A leucine on a glycine-rich loop marks this site on ADP-ribose 1''-phosphate phosphatase from Wickerhamomyces. Another loop supplies a second leucine, and charged residues lie around them. Every complex described here is a computed model, and every outcome is predicted from those models rather than measured.

The target sequence is: MSINYIKGDLLKLLKSPIQKYILHSCNCLGSWGGGFAYQLSNRYPQARQAYERYCSDNTNTLGTAILIPSDDHKYQIICLFTSMGGGGLQDSPNEILKNTEKALNHLKTKIDEDSEIHMPMINSGIFRTPWEDTTNILQKFNYKYNVYVL

The starting design, a 92-residue minibinder, is: MSSEEFFKAIRKRALQILHRKIKEIRRTFGGEEAEKRIQKLEENFSPILKIIRKAIEQGDFEEIADPLKTAKTDEEYIEAIQKIYEKYKKKQ

Folding the sequences together gives this model.
Amino acid sequence: MSINYIKGDLLKLLKSPIQKYILHSCNCLGSWGGGFAYQLSNRYPQARQAYERYCSDNTNTLGTAILIPSDDHKYQIICLFTSMGGGGLQDSPNEILKNTEKALNHLKTKIDEDSEIHMPMINSGIFRTPWEDTTNILQKFNYKYNVYVL
Amino acid sequence: MSSEEFFKAIRKRALQILHRKIKEIRRTFGGEEAEKRIQKLEENFSPILKIIRKAIEQGDFEEIADPLKTAKTDEEYIEAIQKIYEKYKKKQ
């Protein structure tokens, strides 16, 4: 397990299919928020549609993880369902942390436990938990995390 | 039932109704039009849930619970939530 910090824009710095997994947090309503999720949906509109279709077809997604291929097939996008709603409808910080852990545990059934993951600082920002609370959860799993900070 | 558990139950059902509305909007409109309608729906809904949480914390459980218990459809439940919101919004 490792947590490495990389300065820069994740979507600009990924160049090769060897950097296989992109991870982000999402809501169960299938609605897009701002920030990284917005950038990801603009870069990969077919992946956005697959996420929306999955949320329309499934009602008990909270605390689970899915993989959606990026449009160019270079990456697998890991969607962690950490909140029922997004933006102003997001769940409490404690619920988001609990569901982040549940979703990462579910992810163990889908990818190798030492997989290399590329991600933003999830669950951080105004009115969210300190990043330390999220890193305490990440450290419970054996992944190699690359966290991109702008 | 605690205030927190009561609010969580209301929020859960309200978000389930919102989920069904989002699905219907995407089926009916599609594309950019659907996304504009969904964004507006979510923006209108968020302050309603905040006011209802505050009303529950003030201890008016039966006045809030009774209209919600009698609601049989999504529309009746949203209407009941809206009436509670209007009542308690004026107390702010």

The binder's first helix lays Leu18, His19 and Ile22 against target Leu29, while Leu15 and the second helix meet Leu89, the leucine of the target's glycine-rich loop. Each candidate mutates the best design so far and is compared with it.

## Positions 42 and 45

What happens when the starting design takes Glu42Ala and Phe45Tyr?

Computed binding goes down sharply. On the second helix, Tyr45 sits more snugly against target Leu89 than phenylalanine does, but Ala42 hardly reaches that leucine and cannot keep the hydrogen bond to target Ser31. Binder Glu35 also loses its salt bridge to target Arg48.

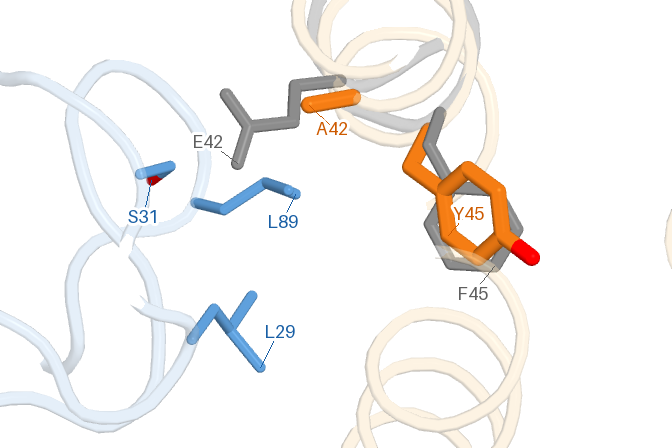
Glu42Ala and Phe45Tyr near target Ser31 and Leu89, with old side chains gray, new ones orange and target residues blue. Only one of the repeated predictions is pictured each time, with dashes for its possible hydrogen bonds; the discussion ignores those that don't recur across predictions.

## Positions 42 and 46

How does Glu42Met fare alongside Ser46His?

The candidate scores below the starting design. His46 preserves the serine's contacts, including a hydrogen bond to the backbone of target Gly88. Met42 rests against target Ser31 and Leu89 without the glutamate's hydrogen bond, a plausible cost, though the mutations cannot be separated.

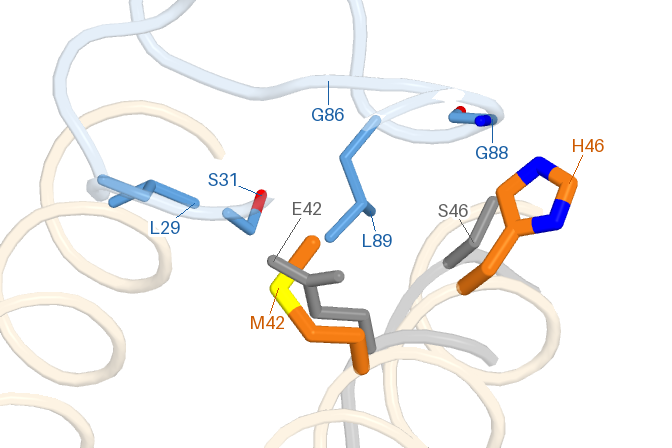
Glu42Met and Ser46His beside target Ser31, Gly88 and Leu89.

## Positions 26 and 49

What do Arg26Val and Leu49Val do?

They are predicted to destabilize the complex. Arg26, on the first helix, forms a salt bridge with target Glu52 and a hydrogen bond to the backbone of target Gly30. Valine still touches Glu52 but can make neither bond, and closer packing of Val49 against target Leu89 apparently does not compensate.

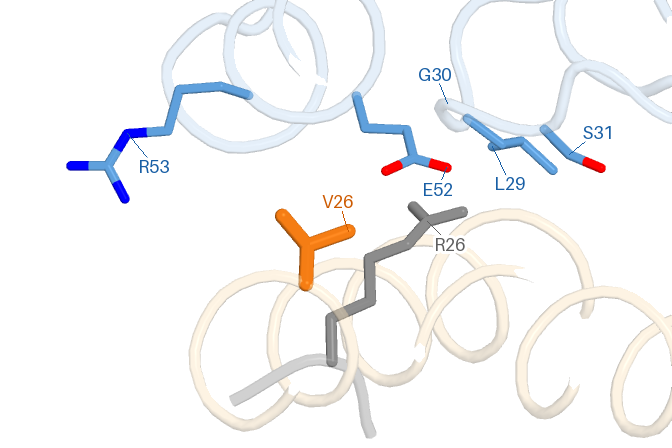
Arg26Val with target Gly30 and Glu52.

## Positions 31 and 46

What comes of pairing Gly31Gln with Ser46Ala?

The modelled interaction gets stronger, and both mutations are carried forward. Where glycine makes no lasting contact, binder Gln31 reaches from the second helix to pack against and hydrogen-bond with target Gln49. Ala46 gives up the hydrogen bond to target Gly88 but still fits against Gly88 and Leu89, and binder Leu15 gains contact with target Met84. The new polar contact may help, as may the helix-forming tendency of both new residues.

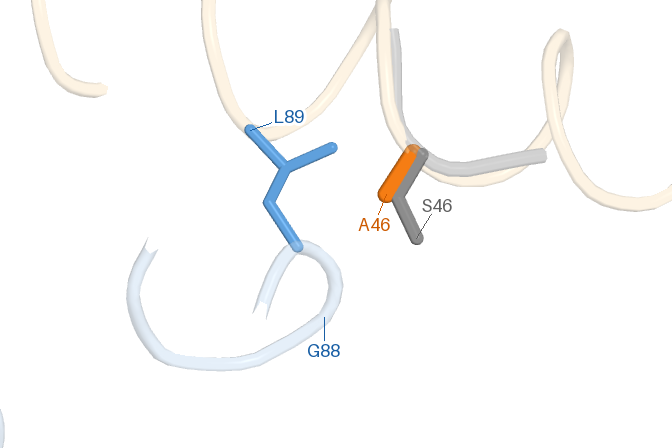
Ser46Ala next to target Gly88 and Leu89.

## Positions 15 and 42

How does the complex respond to Leu15Glu with Glu42Arg?

Computed binding falls steeply, and the binder cannot be placed reliably. One mutation puts a charge where leucine lies against target Met84 and Leu89, and the other reverses the charge facing target Ser31. Either could be disruptive.

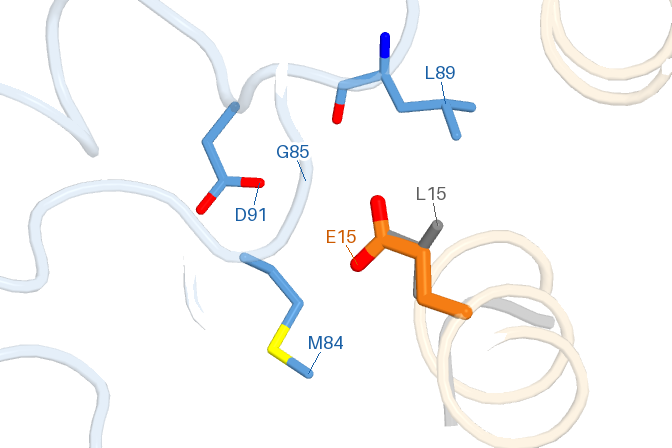
Leu15Glu laid onto the earlier design's pose, near target Met84, Leu89 and Asp91.

## Positions 42 and 46 again

What follows from shortening two side chains with Glu42Asp and Ala46Gly?

This candidate scores far below the best design so far. Asp42 keeps the charge but only grazes target Ser31 and Leu89, while Gly46 has no methyl group to set against target Gly88 and Leu89. Binder Leu18 also loses target Leu29, suggesting a generally looser fit.

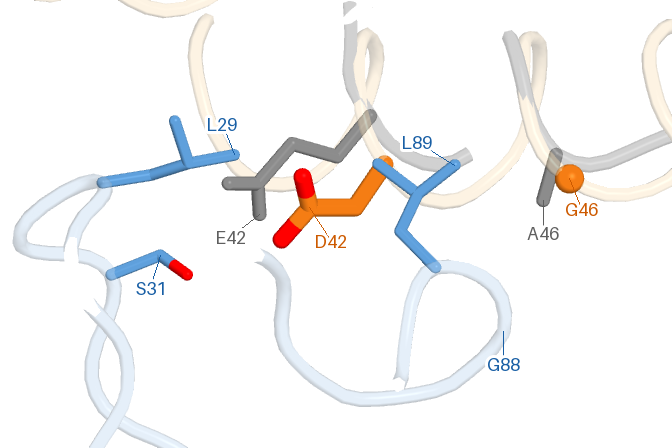
Glu42Asp and Ala46Gly with target Ser31, Gly88 and Leu89.

## Positions 42 and 49

What if Glu42Asp comes with Leu49Phe instead?

The modelled interaction gets much weaker. Here Asp42 retains the hydrogen bond to target Ser31, and both new side chains lie against target Leu89, so the contacts do not explain the drop.

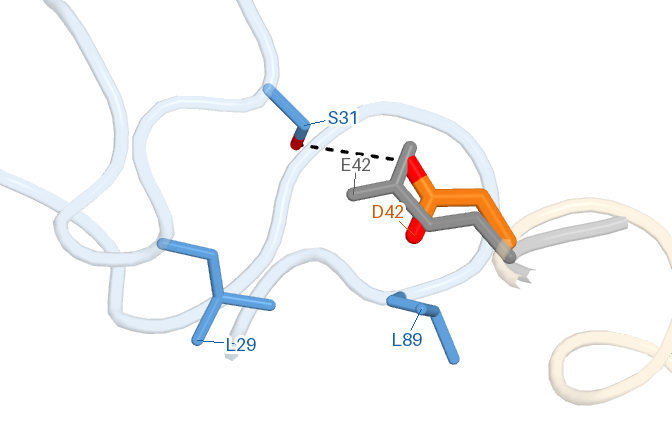
Glu42Asp near target Leu29, Ser31 and Leu89.

## Positions 18 and 46

Where do Leu18Ile and Ala46Glu leave the design?

They are predicted to destabilize the complex greatly, and no dependable arrangement emerges. Isoleucine changes the branching of a side chain that meets target Leu29, and glutamate brings bulk and charge where alanine abuts target Gly88 and Leu89. A poor fit at either spot is possible.

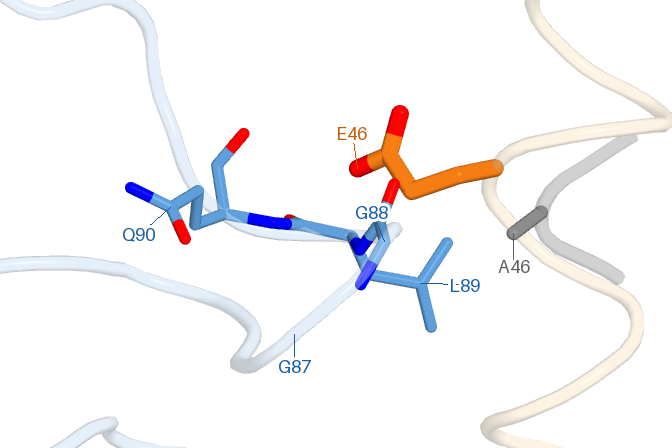
Ala46Glu overlaid on the earlier design's pose, beside target Gly88 and Leu89.

## Positions 15 and 42 again

What is the effect of Leu15Val plus Glu42Tyr?

Computed binding goes down. Tyr42 spreads across target Leu29, Ser31 and Leu89 but lacks the hydrogen bond to Ser31. Val15 keeps target Met84 and trades Leu89 for Leu29, while binder Leu18 and Ala46 lose their packing against those leucines. The contacts gained seem not to repay those lost.

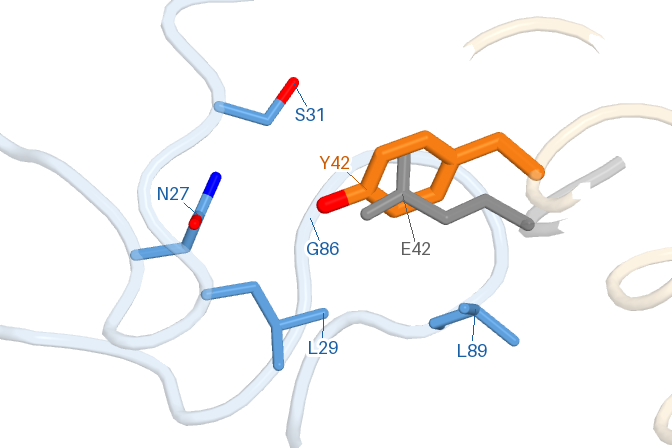
Glu42Tyr among target Leu29, Ser31 and Leu89.

## Position 42

What does Glu42Lys do on its own?

It scores far below the best design so far. Lysine still hydrogen-bonds to target Ser31 and touches target Leu89, so lost contacts are no explanation. Together with the aspartate candidates, this suggests that the position needs both glutamate's negative charge and its length.

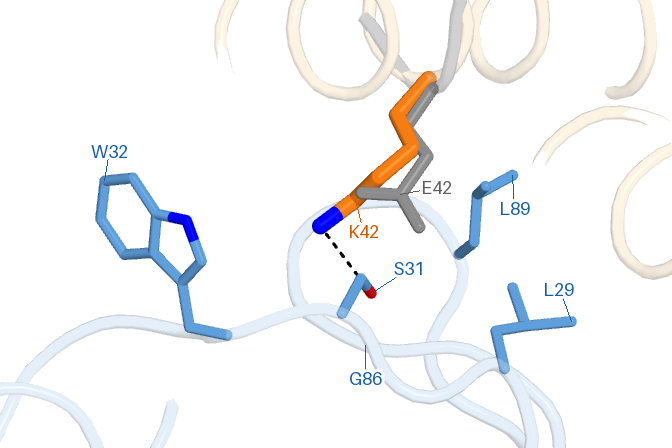
Glu42Lys with target Ser31, Trp32 and Leu89.

## Positions 8 and 19

How do Lys8Tyr and His19Asp, both on the first helix, turn out?

The modelled interaction becomes far weaker, and the binder's placement is uncertain. Tyrosine cannot reproduce the lysine's salt bridge to target Glu95. His19 leans on target Leu29 and hydrogen-bonds to the backbone of target Cys55, roles that a short, acidic side chain probably fills poorly.

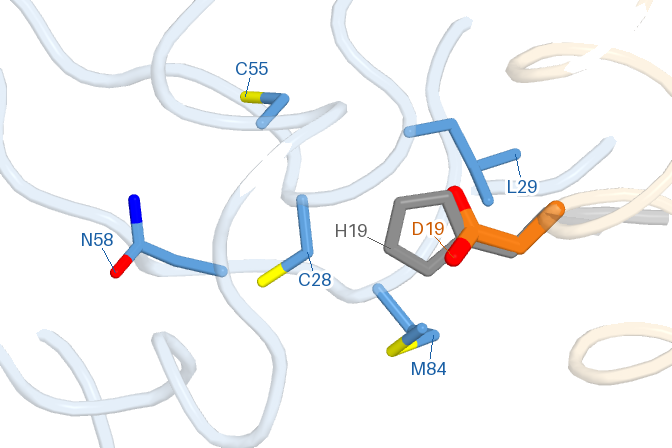
His19Asp superimposed on the earlier design's pose, near target Leu29 and Cys55.

## Position 22

What changes with Ile22Tyr alone?

Computed binding drops a long way, leaving no trustworthy model of the new contacts. Ile22 makes a hydrophobic contact with target Leu29, and a likely reading is that this space cannot take a large ring with a polar tip.

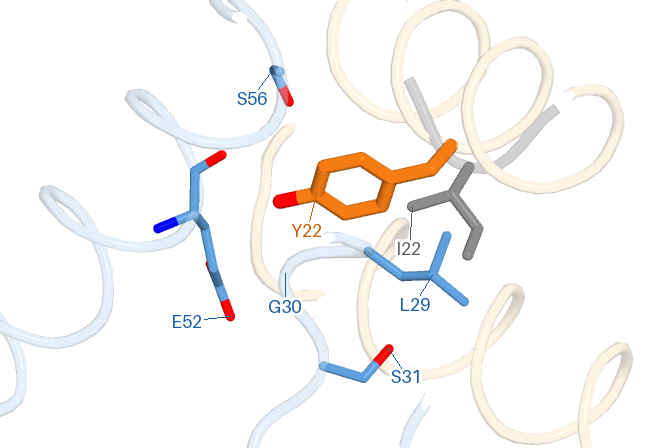
Ile22Tyr laid onto the earlier design's pose, with target Leu29, Gly30 and Glu52.

## Position 15

And what about Leu15Asn alone?

It is predicted to stabilize the complex and joins the best design so far. Asn15 stays against target Met84 and exchanges packing on target Leu89 for a hydrogen bond to its backbone. Binder Arg11 releases that backbone and gains a salt bridge to target Glu95. A small amide apparently suits this spot because the loop offers polar backbone atoms as well as greasy side chains.

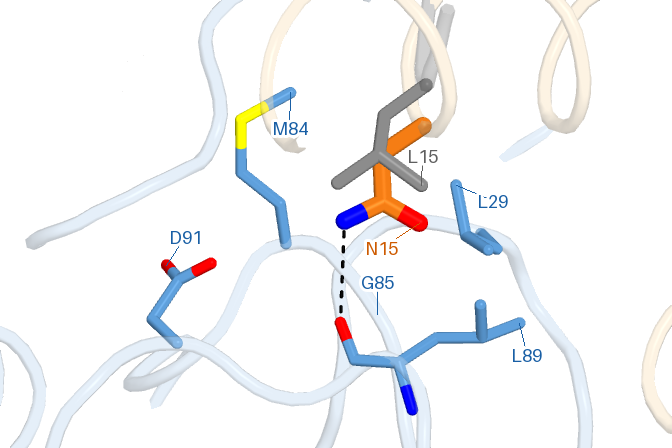
Leu15Asn beside target Met84, Leu89 and Asp91.

## Positions 8 and 22

What results from Lys8Tyr together with Ile22Asn?

The pair scores far below the best design so far. Tyr8 keeps contact with target Glu95 and adds target Met84, but Asn22 scarcely meets target Leu29. Binder His19 also slips off Leu29, Asn15 loses its hydrogen bond, and Arg26 loses its salt bridge. As with Ile22Tyr, the inference is that Leu29 prefers a compact nonpolar partner.

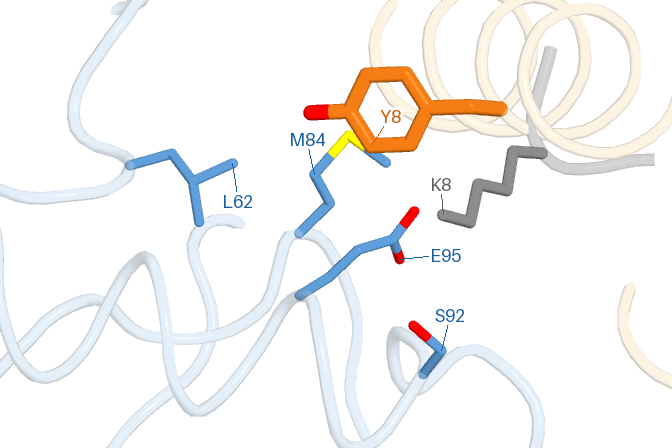
Lys8Tyr near target Met84 and Glu95.

## Positions 23 and 42

How does a candidate with Lys23Ser and Glu42Thr compare?

Its modelled interaction is weaker. Ser23 touches target Ser56, as lysine does. Thr42 remains against target Leu89 but makes no hydrogen bond to target Ser31, perhaps because its hydroxyl has too little reach.

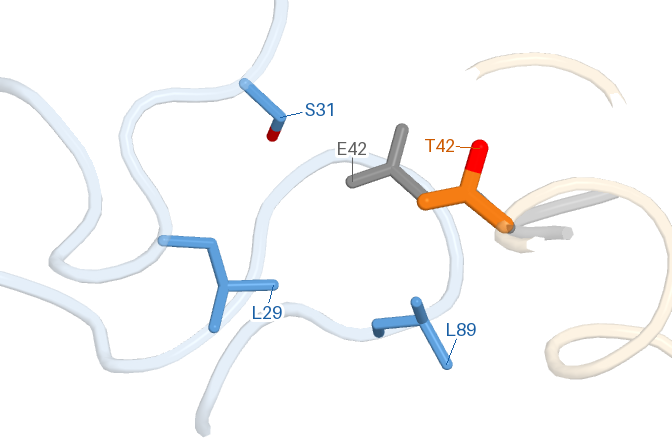
Glu42Thr with target Leu29, Ser31 and Leu89.

## Positions 18 and 31

What do Leu18Met and Gln31Arg bring?

Computed binding stays about level, and neither is kept. Met18 meets target Leu89, as Leu18 does at this stage. Binder Gln31 now only brushes the target, whereas Arg31 lies against target Gln49 and forms a salt bridge with target Glu52. Repulsion from nearby target Arg48 may offset this, as may binder Glu42 and Ala46 losing their packing on Leu89.

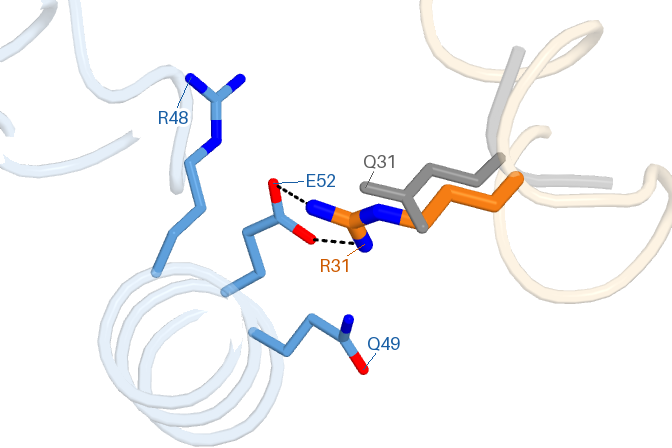
Gln31Arg facing target Arg48, Gln49 and Glu52.

## Positions 35 and 47

What happens with Glu35Asp and Pro47Ser?

Computed binding goes up, and both mutations are retained. Like glutamate, Asp35 forms a salt bridge with target Arg48 while sitting near the like charge of target Glu52. Neither residue at position 47 has a steady target contact, so direct contacts do not account for the gain. Removing proline may let the second helix settle, and binder Phe45 now rests on target Leu89, but neither mutation is tested alone.

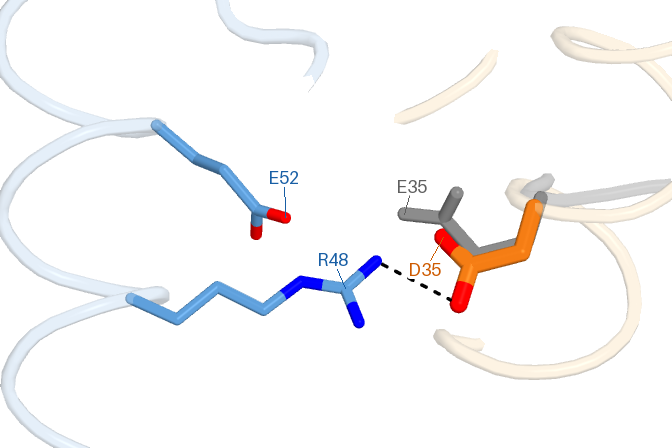
Glu35Asp with target Arg48 and Glu52.

## Positions 20 and 49

How do Arg20Glu and Leu49Phe affect the complex?

They are predicted to destabilize it. Position 20 makes no lasting target contact either way, and Phe49 meets target Leu89 as leucine does. The cost may be indirect: binder Lys12 loses target Met84, Glu42 loses target Leu89, and Lys23 loses its hydrogen bond to the backbone of target Ser56.

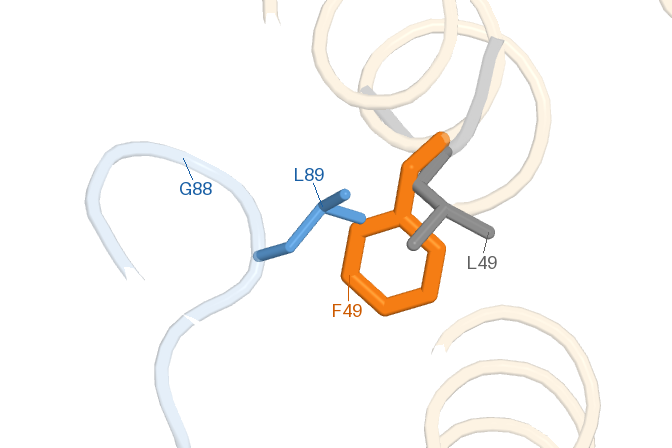
Leu49Phe beside target Gly88 and Leu89.

## The overall best

The best design carries Leu15Asn, Gly31Gln, Glu35Asp, Ser46Ala and Pro47Ser. It scores far above the start, and its interface is predicted with confidence.

Its sequence is: MSSEEFFKAIRKRANQILHRKIKEIRRTFGQEEADKRIQKLEENFASILKIIRKAIEQGDFEEIADPLKTAKTDEEYIEAIQKIYEKYKKKQ

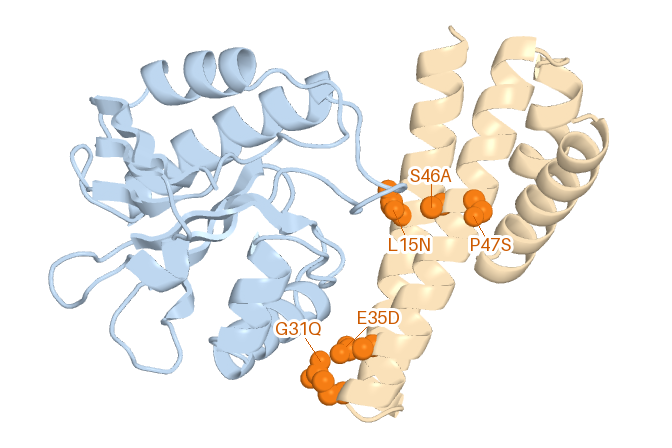
The whole final complex, with the target pale blue, the binder pale orange and side chains that differ from the start as orange spheres.

## What does this target want from a binder?

The predictions favor close nonpolar cover for the target's two loop leucines: binder Leu18, His19 and Ile22 around Leu29, and Phe45, a small Ala46 and Leu49 around Leu89. They also favor polar side chains that reach into those loops, notably Asn15 to the backbone of target Leu89 and Glu42 to target Ser31.

Around this center, the favored design pairs opposite charges: binder Arg11 with target Asp91 and Glu95, binder Arg26 with target Glu52, and binder Asp35 with target Arg48. A second helix free of glycine at 31 and proline at 47 may help too, though each was replaced alongside another mutation.

The clearest things to avoid are tyrosine at 22 and lysine at 42, each tested alone. Every candidate that replaces Glu42 or Ile22 scores lower, and paired mutations also caution against removing Arg26, putting phenylalanine at 49, or placing acidic side chains at 15, 19 or 46.